The target, a PPM-type phosphatase domain-containing protein from Nocardia: MVDVLVLGDSSVIMGLRTGAVNVHTDDRLPRLQLPEADLFRRFLADGQGYSGRHQKILQELQVAERAQRNRPDGYWIAEADPRVAEHALCFRYPRDEVAWIIAATDGAFDLVPSLGVTWPEVANMSTQQLEQLLRDVHIWEAETDPDGQALPRAKRHDDKTVVVVRIAA

The starting design, a 72-residue minibinder: NDDDEVVDVAKVGGVSSNDIIIITITGPDDTYTIIITDTVDDDGNSDVDVYAYKRTKKGTRLIFKYRWRKRN

This is the structural model for those sequences.
């Protein structure tokens, strides 16, 4: 069996031996549909860029998000309180169905596809190739979407982590 | 071959969210546990840790370790 526990907003991508790709993400925060989040996205999508006004809008969004953090009707992240683990996203697959697993922070999950790279291609990369992939995303952020218009995000250069696990047949 | 599982990690950027991911791969003769922690403290210090363990009848062995640190 493959058992997965996720606490936070990272995505876990399951590559099956059939070729199917299943994505698991805790979407409780976006499901709140905070009006501050709508304003944040619209402001960048309109081409306003990473200005002082963006920073003010982001601060207001962060306050609103924190008010919903680790609460029954909110969303859940890792913190010192061990009771948050009771709210983790959990899922399971038969071991023989799974070819690979990718864990990706939302910066990596949202941005890697912008380079036209598929998750099965990522699953075959070495550490050095993964590091280059994320440097290429950094270049895309700087040169193609410098104002967050195509992919609204908190910063021009988002934080990116990718972990690849391959499972032998 | 006992070591057919491969774990590869990359990190770019310096600010982490508070995430924990635990992957357990259980077979008839072995169990793999991959623990991924991506944390930031109140001072803005960031840690990314990835540990992979293989457990057999002979015991538990660390088979992969990755640590990334940023200090303010």
């Amino acid at each position: 069996m493959v058992d997965v526990l996720v606490l936070g907003d990272s995505s876990v991508i399951m590559g099956l031996r059939t070729g199917a790709v299943n994505v698991h993400t805790d979407d409780r925060l976006p499901r709140l549909q905070l009006p501050e989040a709508d304003l944040f996205r619209r402001f960048l999508a309109d081409g306003q860029g990473y200005s002082g006004r963006h920073q003010k809008i982001l601060q207001e969004l962060q306050v609103a998000e924190r008010a919903q953090r680790n609460r029954p009707d909110g969303y859940w992240i890792a913190e010192a309180d061990p009771r948050v683990a009771e709210h983790a996203l959990c899922f399971r697959y038969p071991r023989d169905e799974v070819a690979w697993i990718i864990a990706a922070t939302d910066g990596a999950f949202d941005l890697v596809p912008s380079l036209g790279v598929t998750w099965p291609e990522v699953a075959n990369m070495s550490t050095q190739q993964l590091e280059q992939l994320l440097r290429d995303v950094h270049i895309w952020e700087a040169e193609t979407d410098p104002d967050g218009q195509a992919l609204p995000r908190a910063k021009r250069h988002d934080d990116k982590t990718v972990v690849v696990v391959r499972i032998a047949a | 071959n006992d070591d057919d599982e491969v774990v590869d990690v990359a990190k770019v950027g310096g600010v982490s969210s508070n995430d924990i991911i635990i992957i357990t791969i259980t077979g008839p003769d072995d169990t793999y546990t991959i623990i991924i922690t991506d944390t930031v403290d109140d001072d803005g210090n960031s840690d990314v840790d990835v540990y992979a363990y293989k457990r057999t009848k002979k015991g538990t062995r660390l088979i992969f370790k990755y640590r990334w640190r940023k200090r303010n």

The site centred on two β-strands of the target, Met1–Leu7 and Lys160–Ile167. The binder's first strand paired with the latter and its second strand with the former. Around them lay the target's Arg95, a helix bearing Thr127, Leu130 and Leu134, and loops bearing Ser10, Ala78 and Asp159. Every structure and every effect on binding described here was predicted by computation, not measured.

## Design 1: V6Q and K11V

Both substitutions lay in the binder's first strand, where Val6 made a backbone hydrogen bond with target Arg166, and Lys11 rested against and hydrogen-bonded to target Thr161. Predicted binding was stronger, and this design became the parent.

Gln6 hydrogen-bonded to target Arg95 and paired with Ala168, while Val11 packed against target Val163. The strand had shifted register, bringing binder Asp8 opposite target Arg166 and binder Ala10 opposite target Val164. Valine's preference for β-strands may have helped, but neither substitution was tested alone.

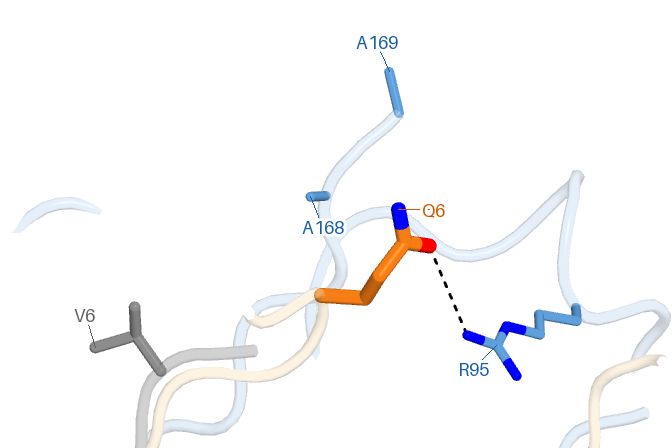
V6Q near target Arg95, Ala168 and Ala169 (blue), with the old side chain gray, the new one orange and the old binder laid onto the new pose. Each close-up shows one of several predicted models, with close polar atoms joined by dashes; some don't hold up in repeat predictions, and the text doesn't count them.

## Design 2: Q6E

Binder Gln6, hydrogen-bonded to target Arg95, was replaced by its acidic counterpart. The substitution was predicted to be neutral, and the parent was kept. Glu6 formed a salt bridge with Arg95 and retained the backbone bond to target Ala168. The cost of desolvating the charges may have offset their attraction.

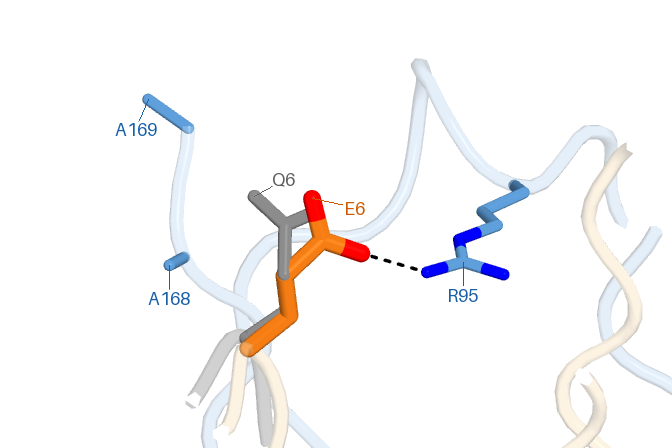
Q6E beside target Arg95, Ala168 and Ala169.

## Design 3: G14T and G27W

Two loop glycines of the binder received side chains. Gly14 bonded through its backbone to target Lys160 and Thr161, and Gly27 only grazed target Arg95. Predicted binding stayed about the same, so neither substitution was retained.

Thr14 added a hydrogen bond to target Asp159, and Trp27 lay against target Arg95 and Ile167, but binder Asp30 lost its salt bridge to Arg95. Gains and losses may have cancelled.

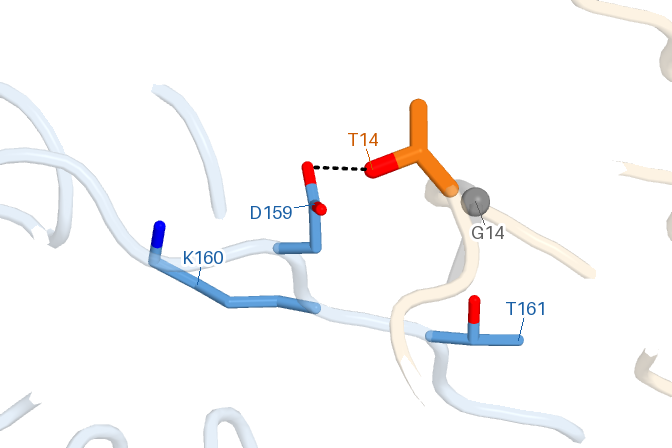
G14T with target Asp159, Lys160 and Thr161.

## Design 4: I25L

Ile25, in the binder's second strand, packed against target Val2, Arg95 and Ile167. Its isomer leucine made no appreciable difference to predicted binding, and the parent stood. Leu25 kept the same neighbours and added a hydrogen bond from its backbone to Arg95, suggesting that this patch accepted either branching pattern.

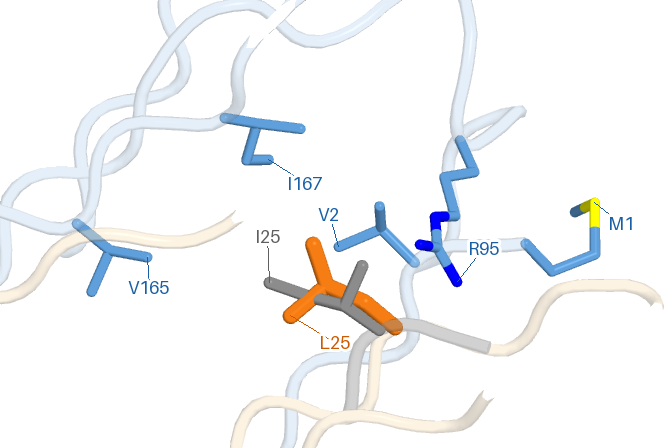
I25L among target Met1, Val2, Arg95, Val165 and Ile167.

## Design 5: T24N

In the same strand, binder Thr24 was paired with target Asp3. Asparagine was predicted to be neutral here and was not adopted. The backbone hydrogen bond persisted, and a contact made through the main chain probably depended little on which of these side chains was present.

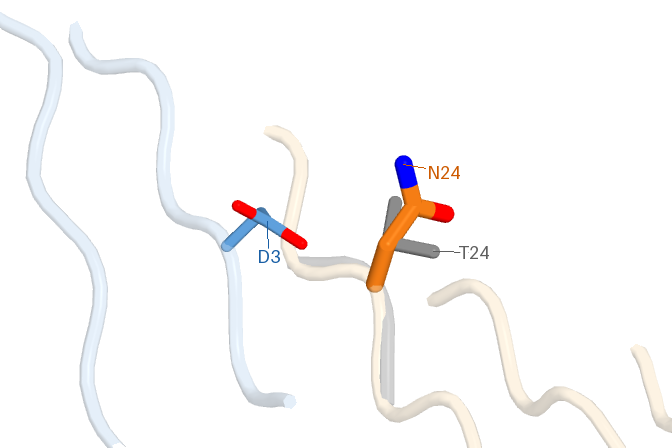
T24N opposite target Asp3.

## Design 6: I36E

This substitution put a charge in the binder's third strand, where Ile36 leaned on target Val163. Predicted binding was essentially unchanged, and the parent remained. Glu36 scarcely reached Val163, and binder Val50 also lost its packing there. The contacts did not explain why these losses were tolerated.

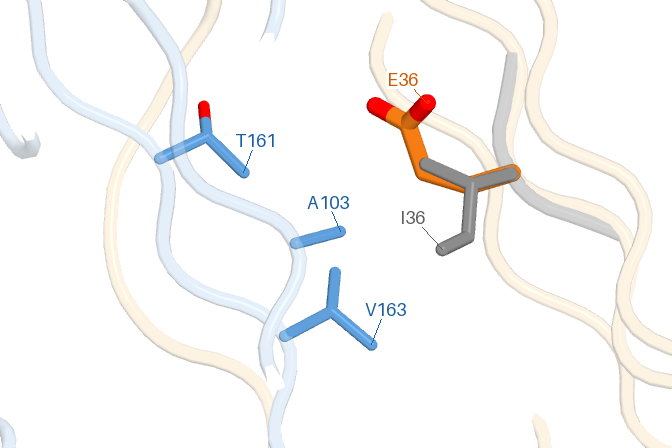
I36E near target Ala103, Thr161 and Val163.

## Design 7: D19S and I20M

At the start of the binder's second strand, Asp19 touched target Gly8 and hydrogen-bonded to Ser10 and the backbone of Asp9, close to that residue's negative charge. Binder Ile20 paired with target Leu7 and packed against Ala78. Together the substitutions were predicted to be neutral, and both were dropped.

Ser19 made only glancing contacts, and Met20 kept just the backbone pairing. Relief of charge repulsion may have compensated for the lost interactions.

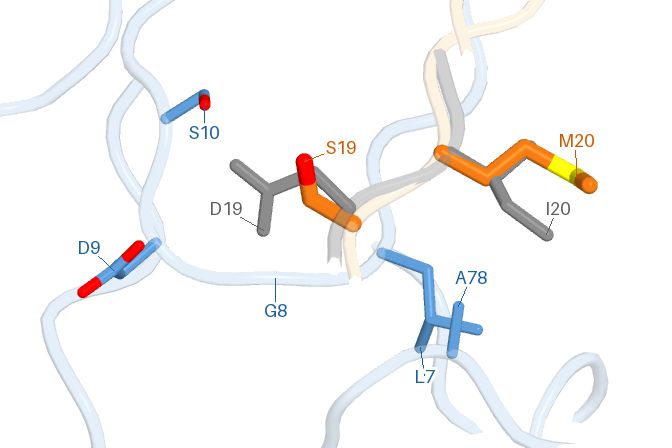
D19S and I20M with target Leu7, Gly8, Asp9, Ser10 and Ala78.

## Design 8: Q6R

Arginine replaced binder Gln6, the hydrogen-bond partner of target Arg95. The design matched the parent in predicted binding and did not displace it. Arg6 lost that bond and brought like charges together, yet stayed paired with target Ala168. The backbone pairing apparently mattered more than the charge.

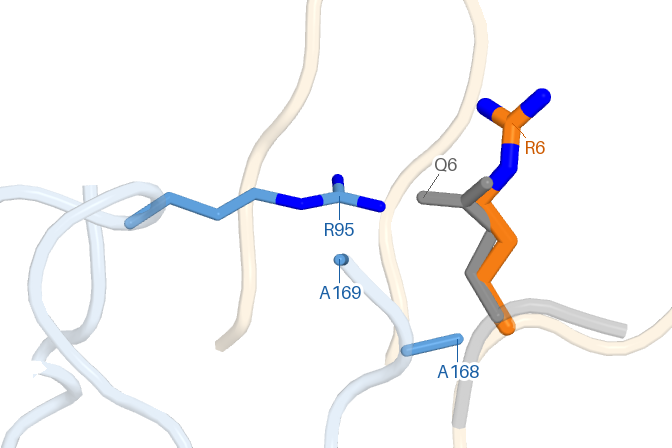
Q6R beside target Arg95, Ala168 and Ala169.

## Design 9: I20S

Binder Ile20, which lay against target Ala78, was cut down to a small polar residue. The predicted effect was negligible, and isoleucine was kept. Ser20 gave up the Ala78 contact but held the backbone bond to target Leu7. As with methionine, the result suggested that this side-chain packing contributed little.

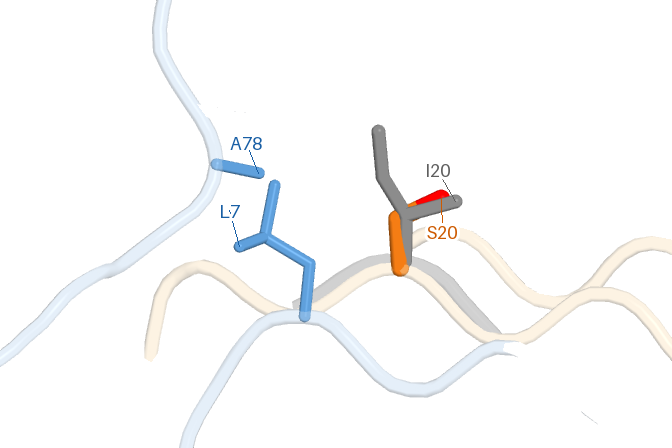
I20S next to target Leu7 and Ala78.

## Design 10: I34V

Ile34, in the binder's third strand, touched target Val165. Shortening it to valine was predicted to be neutral, leaving the parent in place. Val34 still reached Val165, so the extra carbon of isoleucine was probably dispensable.

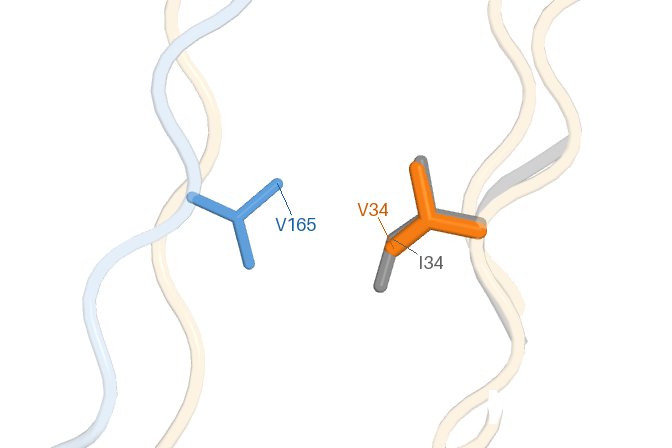
I34V against target Val165.

## Design 11: D38L

Further along the third strand, binder Asp38 made only marginal contact with target Thr105. Leucine was predicted to be beneficial, and this design became the parent.

Leu38 itself merely brushed target Ser10, Thr105 and Thr161. Elsewhere, the first strand lost the shifted pairings of design 1, binder Val9 and Ala10 packed against target Val163 and Leu130 respectively, and binder Asp19 bonded to the backbone of target Ser10. Removing a carboxylate that had no partner on the target may have lowered the cost of desolvation and let the interface settle.

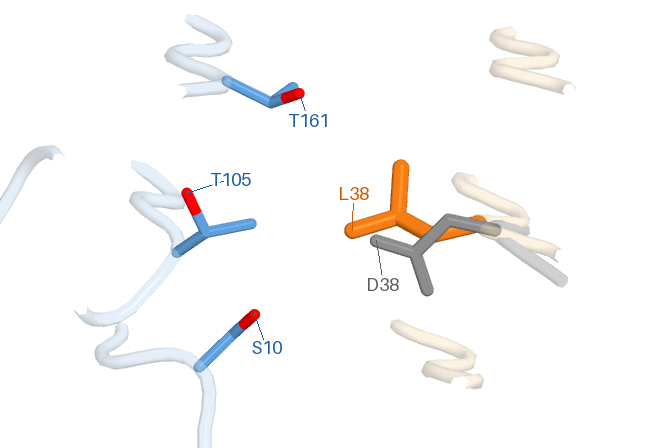
D38L near target Ser10, Thr105 and Thr161.

## Design 12: Q6D

In the new parent, binder Gln6 made a backbone bond with target Arg166. Aspartate left predicted binding much as it was and was not carried forward. Asp6 formed a salt bridge with target Arg95 and paired with Ala168 as the strand shifted register again. The two registers appeared comparably favorable, and charge at this position again brought no advantage.

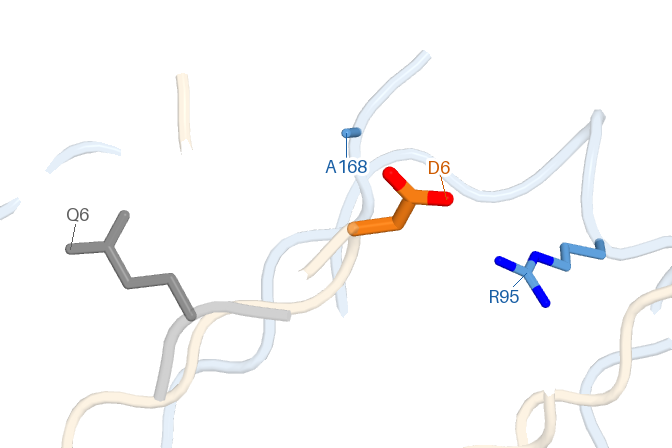
Q6D with target Arg95 and Ala168, the old binder superposed on the new pose.

## Design 13: N18Y

Binder Asn18, in the loop leading into the second strand, nestled against target Ala78 and shared a backbone hydrogen bond with it. With tyrosine, predicted binding was far weaker, and the parent was retained.

Tyr18 lost these interactions and lay against target Ile77 instead, while the first strand also changed its pairing. The ring was probably too bulky for the space asparagine had occupied and pulled the loop off its anchor.

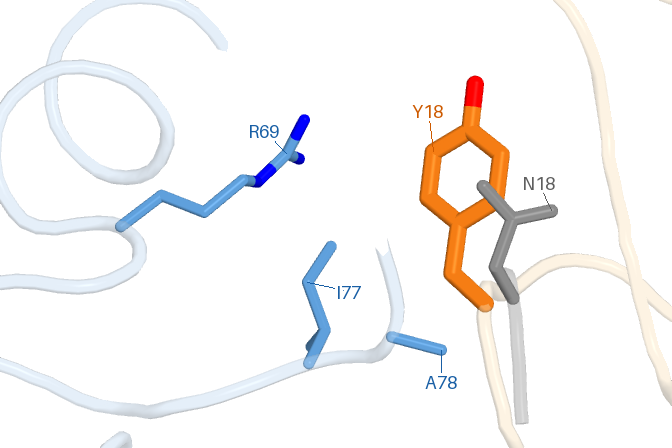
N18Y near target Arg69, Ile77 and Ala78.

## Design 14: I21W

Ile21, in the binder's second strand, packed against target Val6. Tryptophan was predicted to be deleterious and was discarded.

Trp21 nevertheless touched more of the target, reaching Val6, Ser10, Ala103, Ala104 and Thr105 and hydrogen-bonding to Ser10. Meanwhile the first strand shifted, and binder Val9 and Ala10 lost their packing against target Val163 and Leu130. The added contacts may have reflected crowding more than fit.

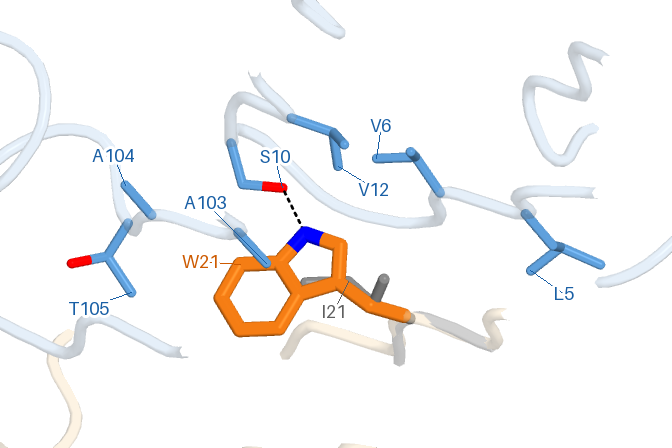
I21W among target Leu5, Val6, Ser10, Val12, Ala103, Ala104 and Thr105.

## Design 15: E5V

Early in the binder's first strand, Glu5 formed a salt bridge with target Arg95, touched Ile167 and hydrogen-bonded to the backbone of Ala168. Valine strengthened predicted binding, making this design the parent.

Val5 only skimmed target Val165, Arg166 and Ile167. However, binder Asp4 took over the salt bridge to Arg95 and both paired with and packed against Ala168. The benefit may have come from this extended pairing, supported by a residue that favors strand geometry.

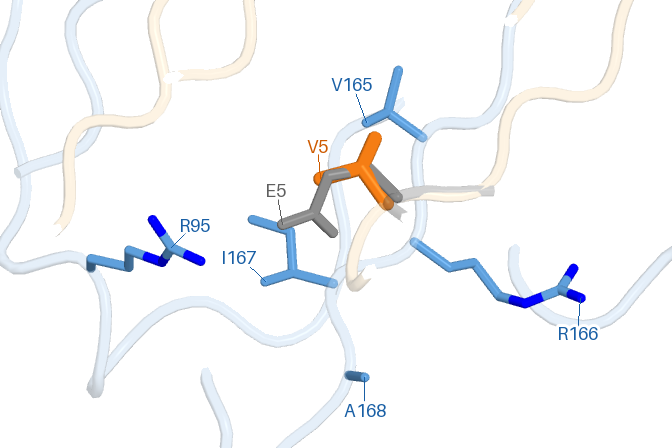
E5V with target Arg95, Val165, Arg166, Ile167 and Ala168.

## Design 16: D8W and V11T

Binder Asp8 touched target Ser126, hydrogen-bonded to Thr127, formed a salt bridge with Arg166 and paired with Val164. Along the same strand, binder Val11 rested on target Thr161. The combination was predicted to be neutral and was not adopted.

Trp8 kept the backbone pairing and exchanged the other polar bonds for packing against target Thr127, Val164 and Arg166. Thr11 hydrogen-bonded to target Thr161. These may have been even trades, although opposing effects could not be excluded.

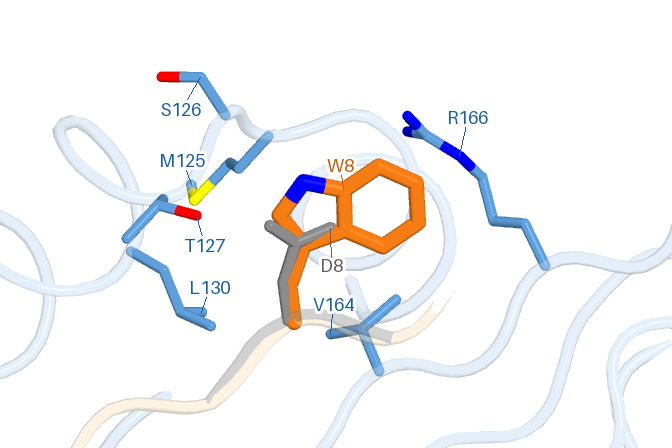
D8W among target Met125, Ser126, Thr127, Leu130, Val164 and Arg166.

## Design 17: V12Y

Val12, in the binder's first strand, paired with target Lys160 and touched Leu134 on the target's helix. Tyrosine gave about the same predicted binding, and the parent was kept. Tyr12 preserved these contacts and also packed against target Arg135, His138 and Lys160, while binder Val11 lost its contact with target Thr161. There seemed to be room for a ring, but no net reward.

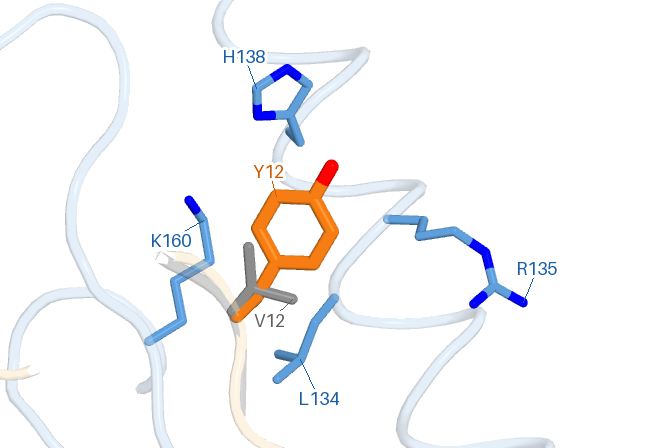
V12Y beside target Leu134, Arg135, His138 and Lys160.

## The resulting binder

The best design carried E5V, V6Q, K11V and D38L. Its predicted binding was far stronger than that of the starting design, and its interface was modelled with confidence.

Its sequence: NDDDVQVDVAVVGGVSSNDIIIITITGPDDTYTIIITLTVDDDGNSDVDVYAYKRTKKGTRLIFKYRWRKRN

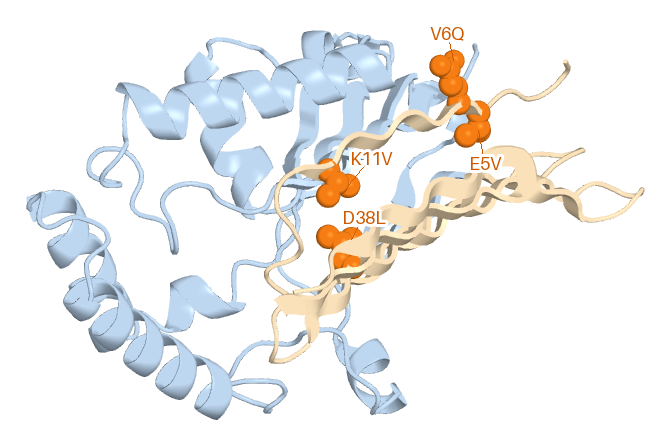
The final complex, with the target pale blue, the binder pale orange and the side chains that differ from the start as orange spheres.

The predictions favored a binder that paired its backbone with both target strands, through binder positions 4–12 on one side and 20–26 on the other. Aliphatic side chains accompanied this pairing: Ala10 and Val12 faced the target's helix, and Ile21, Ile23 and Ile25 met target Val6, Val4 and Val2. Binder Asp4 and Asp30 engaged target Arg95.

Among the binder residues compared, the predictions preferred nonpolar to acidic side chains at positions 5 and 38, as valine and leucine respectively, and favored Gln6 and Val11 as a pair. They tolerated either charge at position 6 and polar replacements at 20, 24 and 36, and an extra salt bridge or broader contact did not by itself strengthen predicted binding. The substitutions to avoid were large aromatics at positions 18 and 21, where the predictions favored a compact asparagine against target Ala78 and an isoleucine against target Val6.